# Shaping a minibinder against a Nitratireductor lipoprotein

The target is an outer membrane lipoprotein from Nitratireductor, or possibly one domain of it. Its site combines strands bearing several hydrophobic side chains with loops rich in polar and charged residues.

Target sequence: MPDGGGQRAARQTGVEGQWMGTDGVAVSTLQGGRFSSRAVETGEVLTEGSYSHRGAQTIDLSFYSLKSQRQTSATCLLASSDRMNCTLANGTNFVLTRTSGVS

The starting minibinder, 93 residues long: SYKLMKNFAKYFGISSKLFKKRAKILRKKMPNPSDEELVNNFFPPYILAFLPEIKEMLLDFVKEVEKSGIDFSGFSEKEFKKYIRDFIKKYNQ

None of these binders has been made or tested, so all structures and binding effects are computed predictions. Each mutant is compared with the working design, the best so far, and residues belong to the binder unless marked as the target's.

## The target's loops and neighboring strands

Problem. Should we expect p.Asn92Tyr to boost binding?

Solution. No, expect a decline. Asn92, in helix 6, hydrogen-bonds to target Arg70 and the backbone of target Ser68 and Gln69. Tyrosine probably cannot reproduce the compact amide's bonds, and the mutant has no reliable placement.

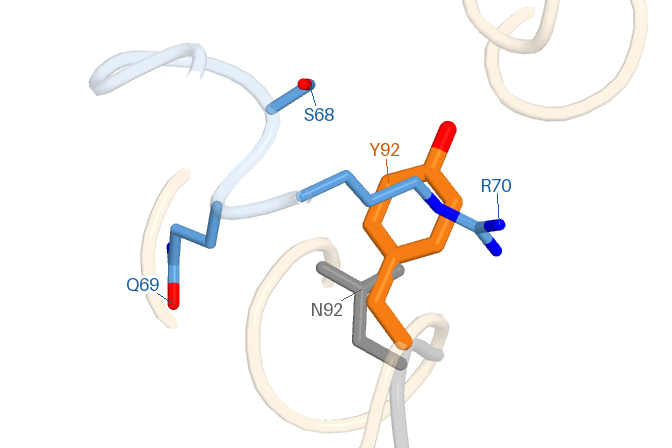
p.Asn92Tyr overlaid on the earlier pose, with the old side chain gray, the new orange, and target Ser68, Gln69 and Arg70 blue. These views use one predicted model apiece and draw its polar contacts as dashes; the description keeps to bonds found in a majority of the models.

Problem. Where does p.Ser15Arg stand in predicted binding?

Solution. Behind the working design. Loop residue Ser15 rests against target Glu41. Arginine offers a complementary charge, yet the binder's position becomes uncertain, perhaps because a long side chain fits poorly here.

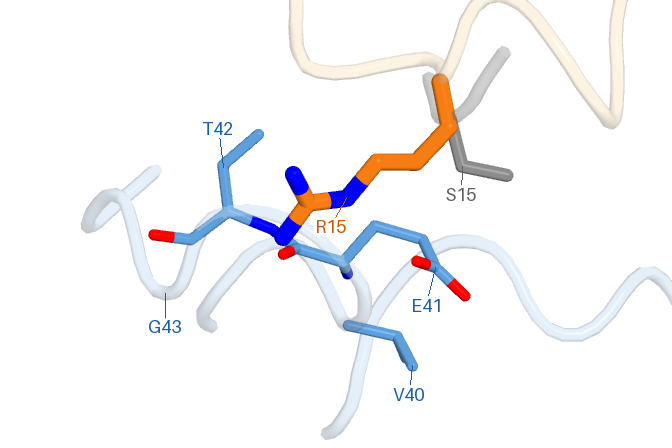
p.Ser15Arg overlaid on the earlier pose, near target Glu41 and Thr42.

Problem. Does p.Pro52Tyr compromise modelled binding?

Solution. Yes, it does. Pro52 sits in a loop against target Ser65 and Thr72, while the mutant finds no convincing fit. Proline's small, rigid ring may hold this loop in shape.

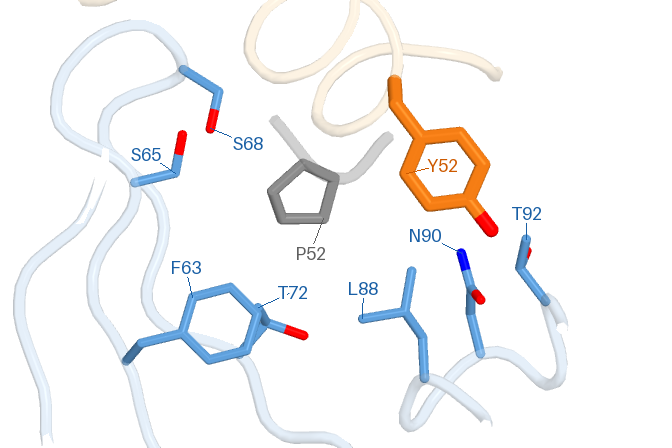
p.Pro52Tyr overlaid on the earlier pose, near target Ser65 and Thr72.

Problem. Does p.Tyr11Phe make the predicted association less stable?

Solution. Yes, computed stability falls. Tyr11, in helix 1, lies against target Lys67 and hydrogen-bonds to it through both backbone and side chain. Removing just the hydroxyl leaves the pose in doubt, suggesting that its bond to the target backbone matters.

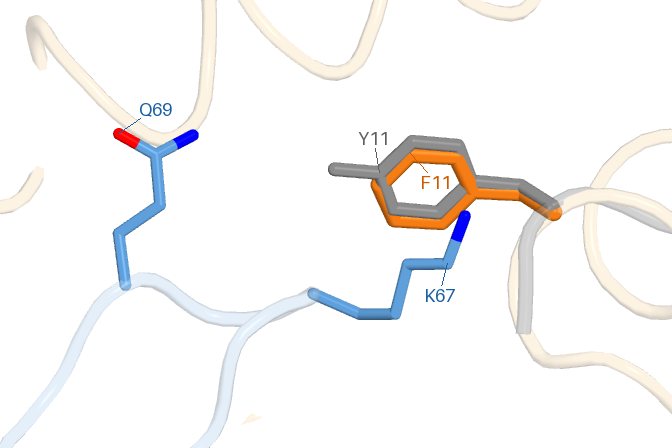
p.Tyr11Phe overlaid on the earlier pose, near target Lys67 and Gln69.

Problem. Does p.Ala49Asn lose or gain predicted affinity?

Solution. A loss is predicted. Ala49, in helix 4, touches target Phe94; with asparagine, no dependable pose emerges. Burying a polar amide on this hydrophobic surface is probably costly.

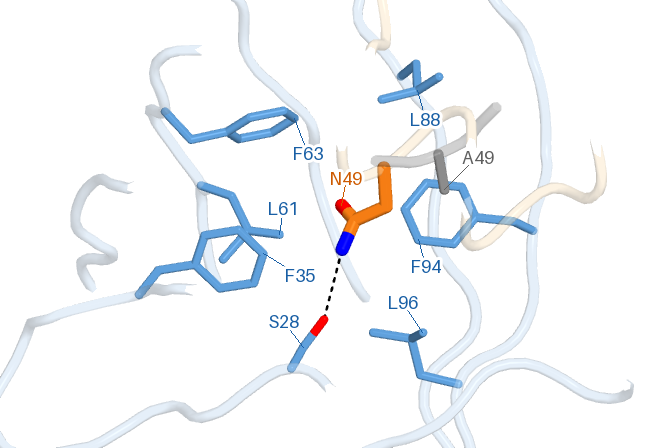
p.Ala49Asn with target Phe35, Leu88 and Phe94.

Problem. Should we expect a boost in binding from p.Ser15Phe?

Solution. No, a decline is likely. An aromatic ring replaces the serine beside target Glu41, and the complex becomes uncertain. Since arginine also fares worse, size is a plausible shared cause.

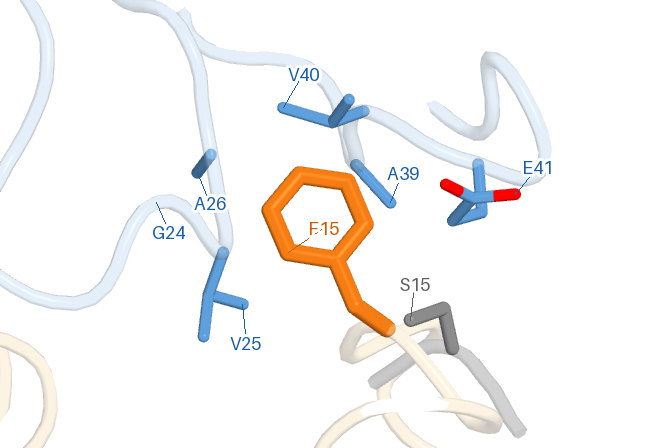
p.Ser15Phe overlaid on the earlier pose, near target Val25 and Glu41.

Problem. Where does p.Ala49Met stand relative to the working design?

Solution. Level with it in predicted binding, so alanine stays. Methionine keeps the contact with target Phe94, though Pro52 parts from target Ser65. Beside the asparagine result, this suggests that nonpolar character matters more than size.

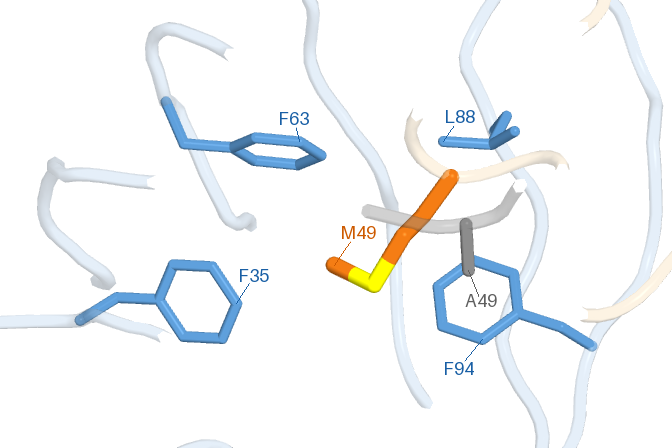
p.Ala49Met with target Phe35, Phe63 and Phe94.

Problem. Does p.Tyr46Lys compromise predicted binding?

Solution. Yes, it does. Tyr46, in helix 4, leans on target Asp23. Lysine might seem a natural partner for that acid, but the mutant cannot be placed reliably. One nearby charge appears to be a poor guide to this loop's preferences.

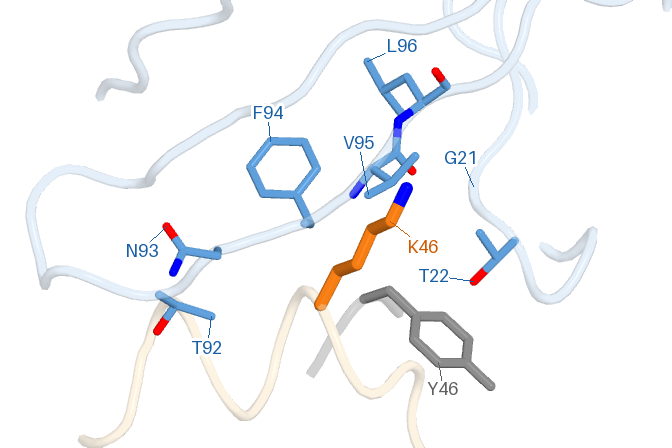
p.Tyr46Lys overlaid on the earlier pose, near target Gly21, Thr22 and Phe94.

Problem. Does p.Ile47Lys destabilize the modelled association?

Solution. No, predicted stability is about the same. Ile47, in helix 4, touches target Asp23 and Val25; lysine keeps only the former. Arg22 gains a salt bridge to target Asp23, while Phe50 and Leu51 lose some packing. These changes may cancel, and isoleucine stays.

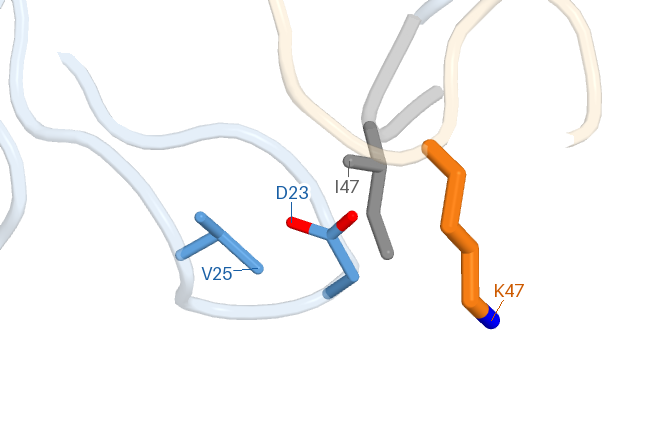
p.Ile47Lys with target Asp23 and Val25.

Problem. Does p.Ile14Val lose or gain computed affinity?

Solution. Neither, so the swap is left behind. Both branched side chains reach target Val25 from this loop. Phe12 picks up target Ser68, while Phe50, Leu51 and Pro52 shed some contact.

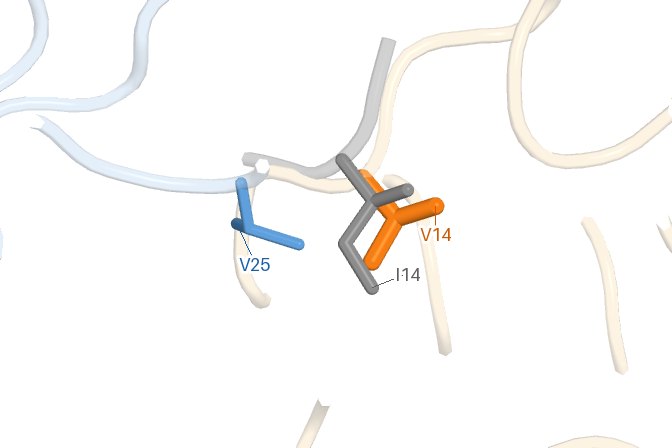
p.Ile14Val with target Val25.

## Around target Lys67 and Ser68

Problem. Should we expect p.Ile54Ala to strengthen binding?

Solution. No, expect little change. Ile54, in helix 5, only grazes target Ser68, and alanine makes no lasting contact. Packing elsewhere shows both gains and losses, and the working design keeps isoleucine.

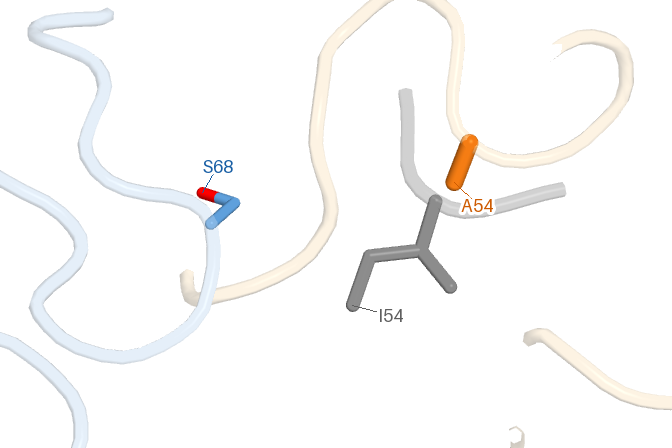
p.Ile54Ala with target Ser68.

Problem. Where does p.Pro52Lys place in modelled binding?

Solution. Behind the working design. Proline's fit against target Ser65 and Thr72 gives way to an uncertain pose. Flexible lysine and aromatic tyrosine both fall short, which supports a role for proline's compact, constrained shape.

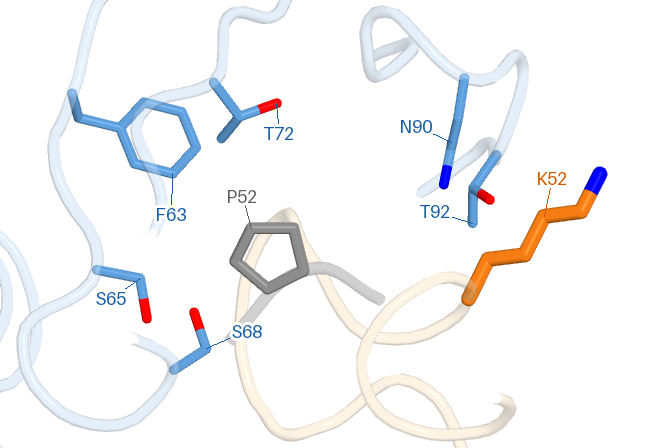
p.Pro52Lys overlaid on the earlier pose, near target Ser65, Ser68 and Thr72.

Problem. Is p.Tyr11Arg expected to compromise binding?

Solution. Yes, it is. Tyrosine's hold on target Lys67 is replaced by no clear arrangement. Arginine can donate hydrogen bonds, but its different geometry and its positive charge probably suit that lysine poorly.

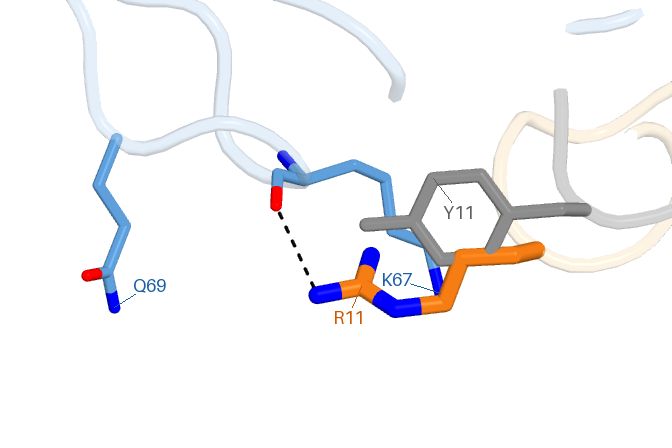
p.Tyr11Arg with target Lys67 and Gln69.

Problem. Does p.Phe12Leu make the predicted association less stable?

Solution. No, it is computed to be far more stable, and the swap enters the working design. Phe12, in helix 1, presses on target Lys67, whereas leucine only brushes target Leu46 and Lys67. New hydrogen bonds appear elsewhere: the Gly13 backbone to target Thr42, Ser15 to target Glu41, and the Pro52 backbone to target Ser68. The smaller side chain may let the binder's loops settle closer.

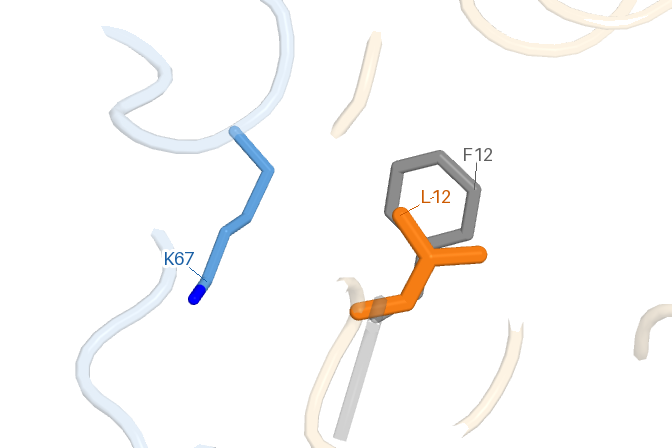
p.Phe12Leu with target Lys67.

Problem. Does p.Ile54Val lose or gain predicted affinity?

Solution. A large loss is predicted. Ile54 now skims target Lys67 and Ser68, and valine holds neither. Ser16 gains a backbone hydrogen bond to target Glu41, but Gly13 loses its bond to target Thr42, Leu18 leaves target Val25, and Phe50 leaves target Thr47. The local contacts do not explain so large a drop. Since alanine is tolerated in the starting design, the sensitivity may depend on Leu12.

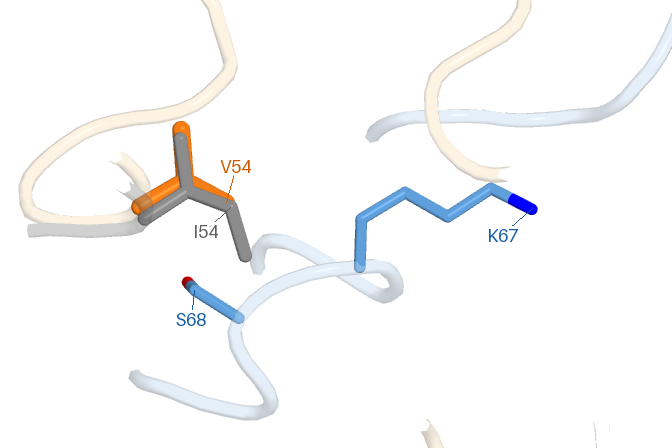
p.Ile54Val with target Lys67 and Ser68.

## The contact faces of helices 4, 5 and 1

Problem. Should we expect p.Tyr46Asp to boost binding?

Solution. Yes, a large boost is predicted, and Asp46 joins Leu12 in the working design. Tyrosine rests against target Thr22 and Asp23. Aspartate nestles into that loop and hydrogen-bonds to the target backbone from Thr22 through Ala26, while Ile47 gains contact with target Leu46. Backbone NH groups can cradle a carboxylate, which probably outweighs the like charge of nearby target Asp23. Lysine's side chain cannot accept such bonds, consistent with its poorer result.

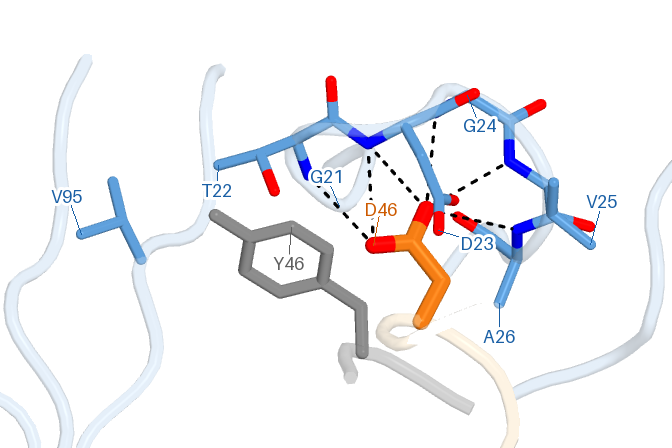
p.Tyr46Asp with target Gly21 through Ala26.

Problem. Where does p.Met57Phe stand in predicted binding?

Solution. Far behind the working design. Met57, in helix 5, lies against target Ser68 and Arg70, while phenylalanine keeps no steady contact. Some packing appears elsewhere, but the Gly13 and Ser15 hydrogen bonds vanish. A rigid ring may shift the binder where flexible methionine adapts.

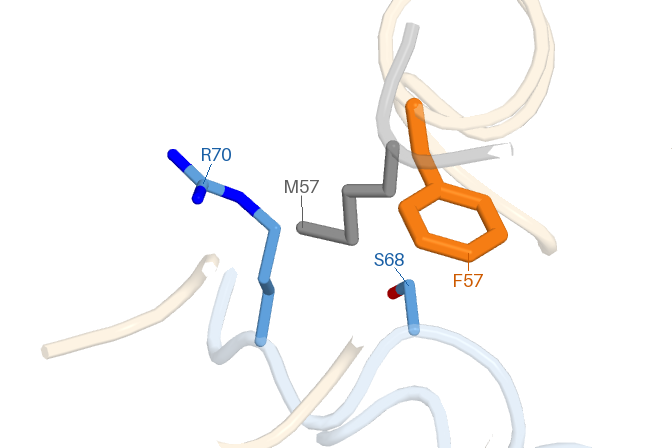
p.Met57Phe with target Ser68 and Arg70.

Problem. Does p.Tyr11Lys compromise computed binding?

Solution. Yes, severely. Tyrosine still packs against and bonds to target Lys67, and the mutant has no trustworthy pose. Like phenylalanine and arginine, lysine lacks the hydroxyl-bearing ring that this position seems to need.

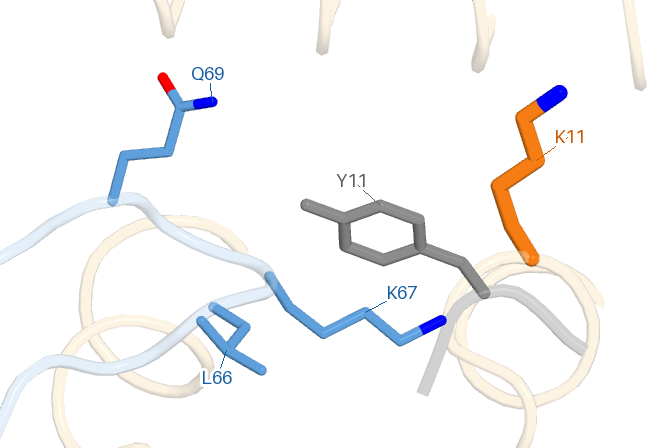
p.Tyr11Lys with target Leu66, Lys67 and Gln69.

Problem. Does p.Ala49Val make the modelled association less stable?

Solution. No, predicted stability is about the same, and alanine stays. Valine also touches target Phe94, though Ile47 loses target Leu46. Again, a nonpolar replacement is tolerated without a clear gain.

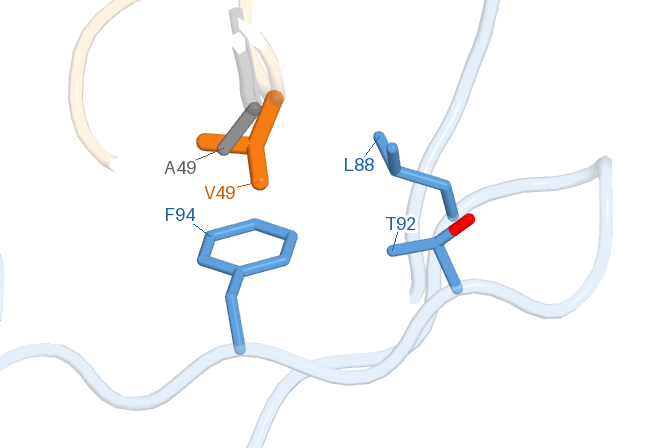
p.Ala49Val with target Leu88, Thr92 and Phe94.

## The whole interface

The best design carries p.Phe12Leu/p.Tyr46Asp. Its interface is confidently modelled, and it is predicted to bind far better than the start.

Final sequence: SYKLMKNFAKYLGISSKLFKKRAKILRKKMPNPSDEELVNNFFPPDILAFLPEIKEMLLDFVKEVEKSGIDFSGFSEKEFKKYIRDFIKKYNQ

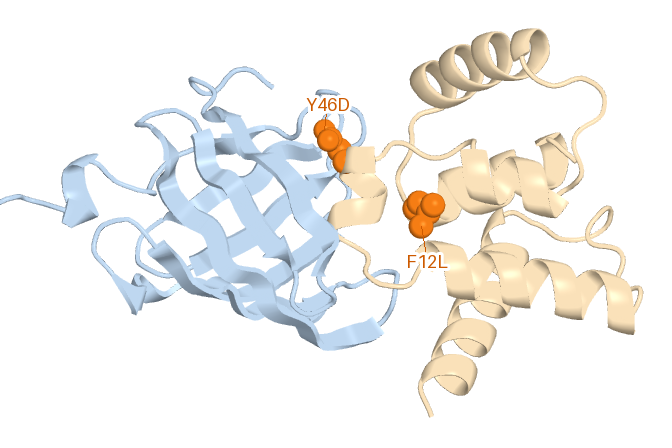
The final complex, with the target pale blue, the binder pale orange, and the p.Phe12Leu/p.Tyr46Asp side chains as orange spheres.

The predictions favor a binder that hydrogen-bonds to the backbone of the target's loops. Aspartate at 46 engages target Thr22 through Ala26, while tyrosine at 11 and asparagine at 92 engage target Lys67 through Gln69. On the strands, Phe50, which no swap probes, supplies broad packing that includes target Phe35 and Phe94. Beside it, position 49 suits a nonpolar side chain such as alanine, valine or methionine.

Around these contacts, the predictions favor leucine over phenylalanine at 12, small serine at 15, proline at 52, flexible methionine at 57 and, with Leu12 present, isoleucine at 54. Positions 14 and 47 allow some latitude. The predictions disfavor bulk at 15, 52 and 92, a polar amide at 49, and replacing Tyr11. They also caution against adding a positive charge simply because a target acid lies nearby, since that brings no gain at 15, 46 or 47.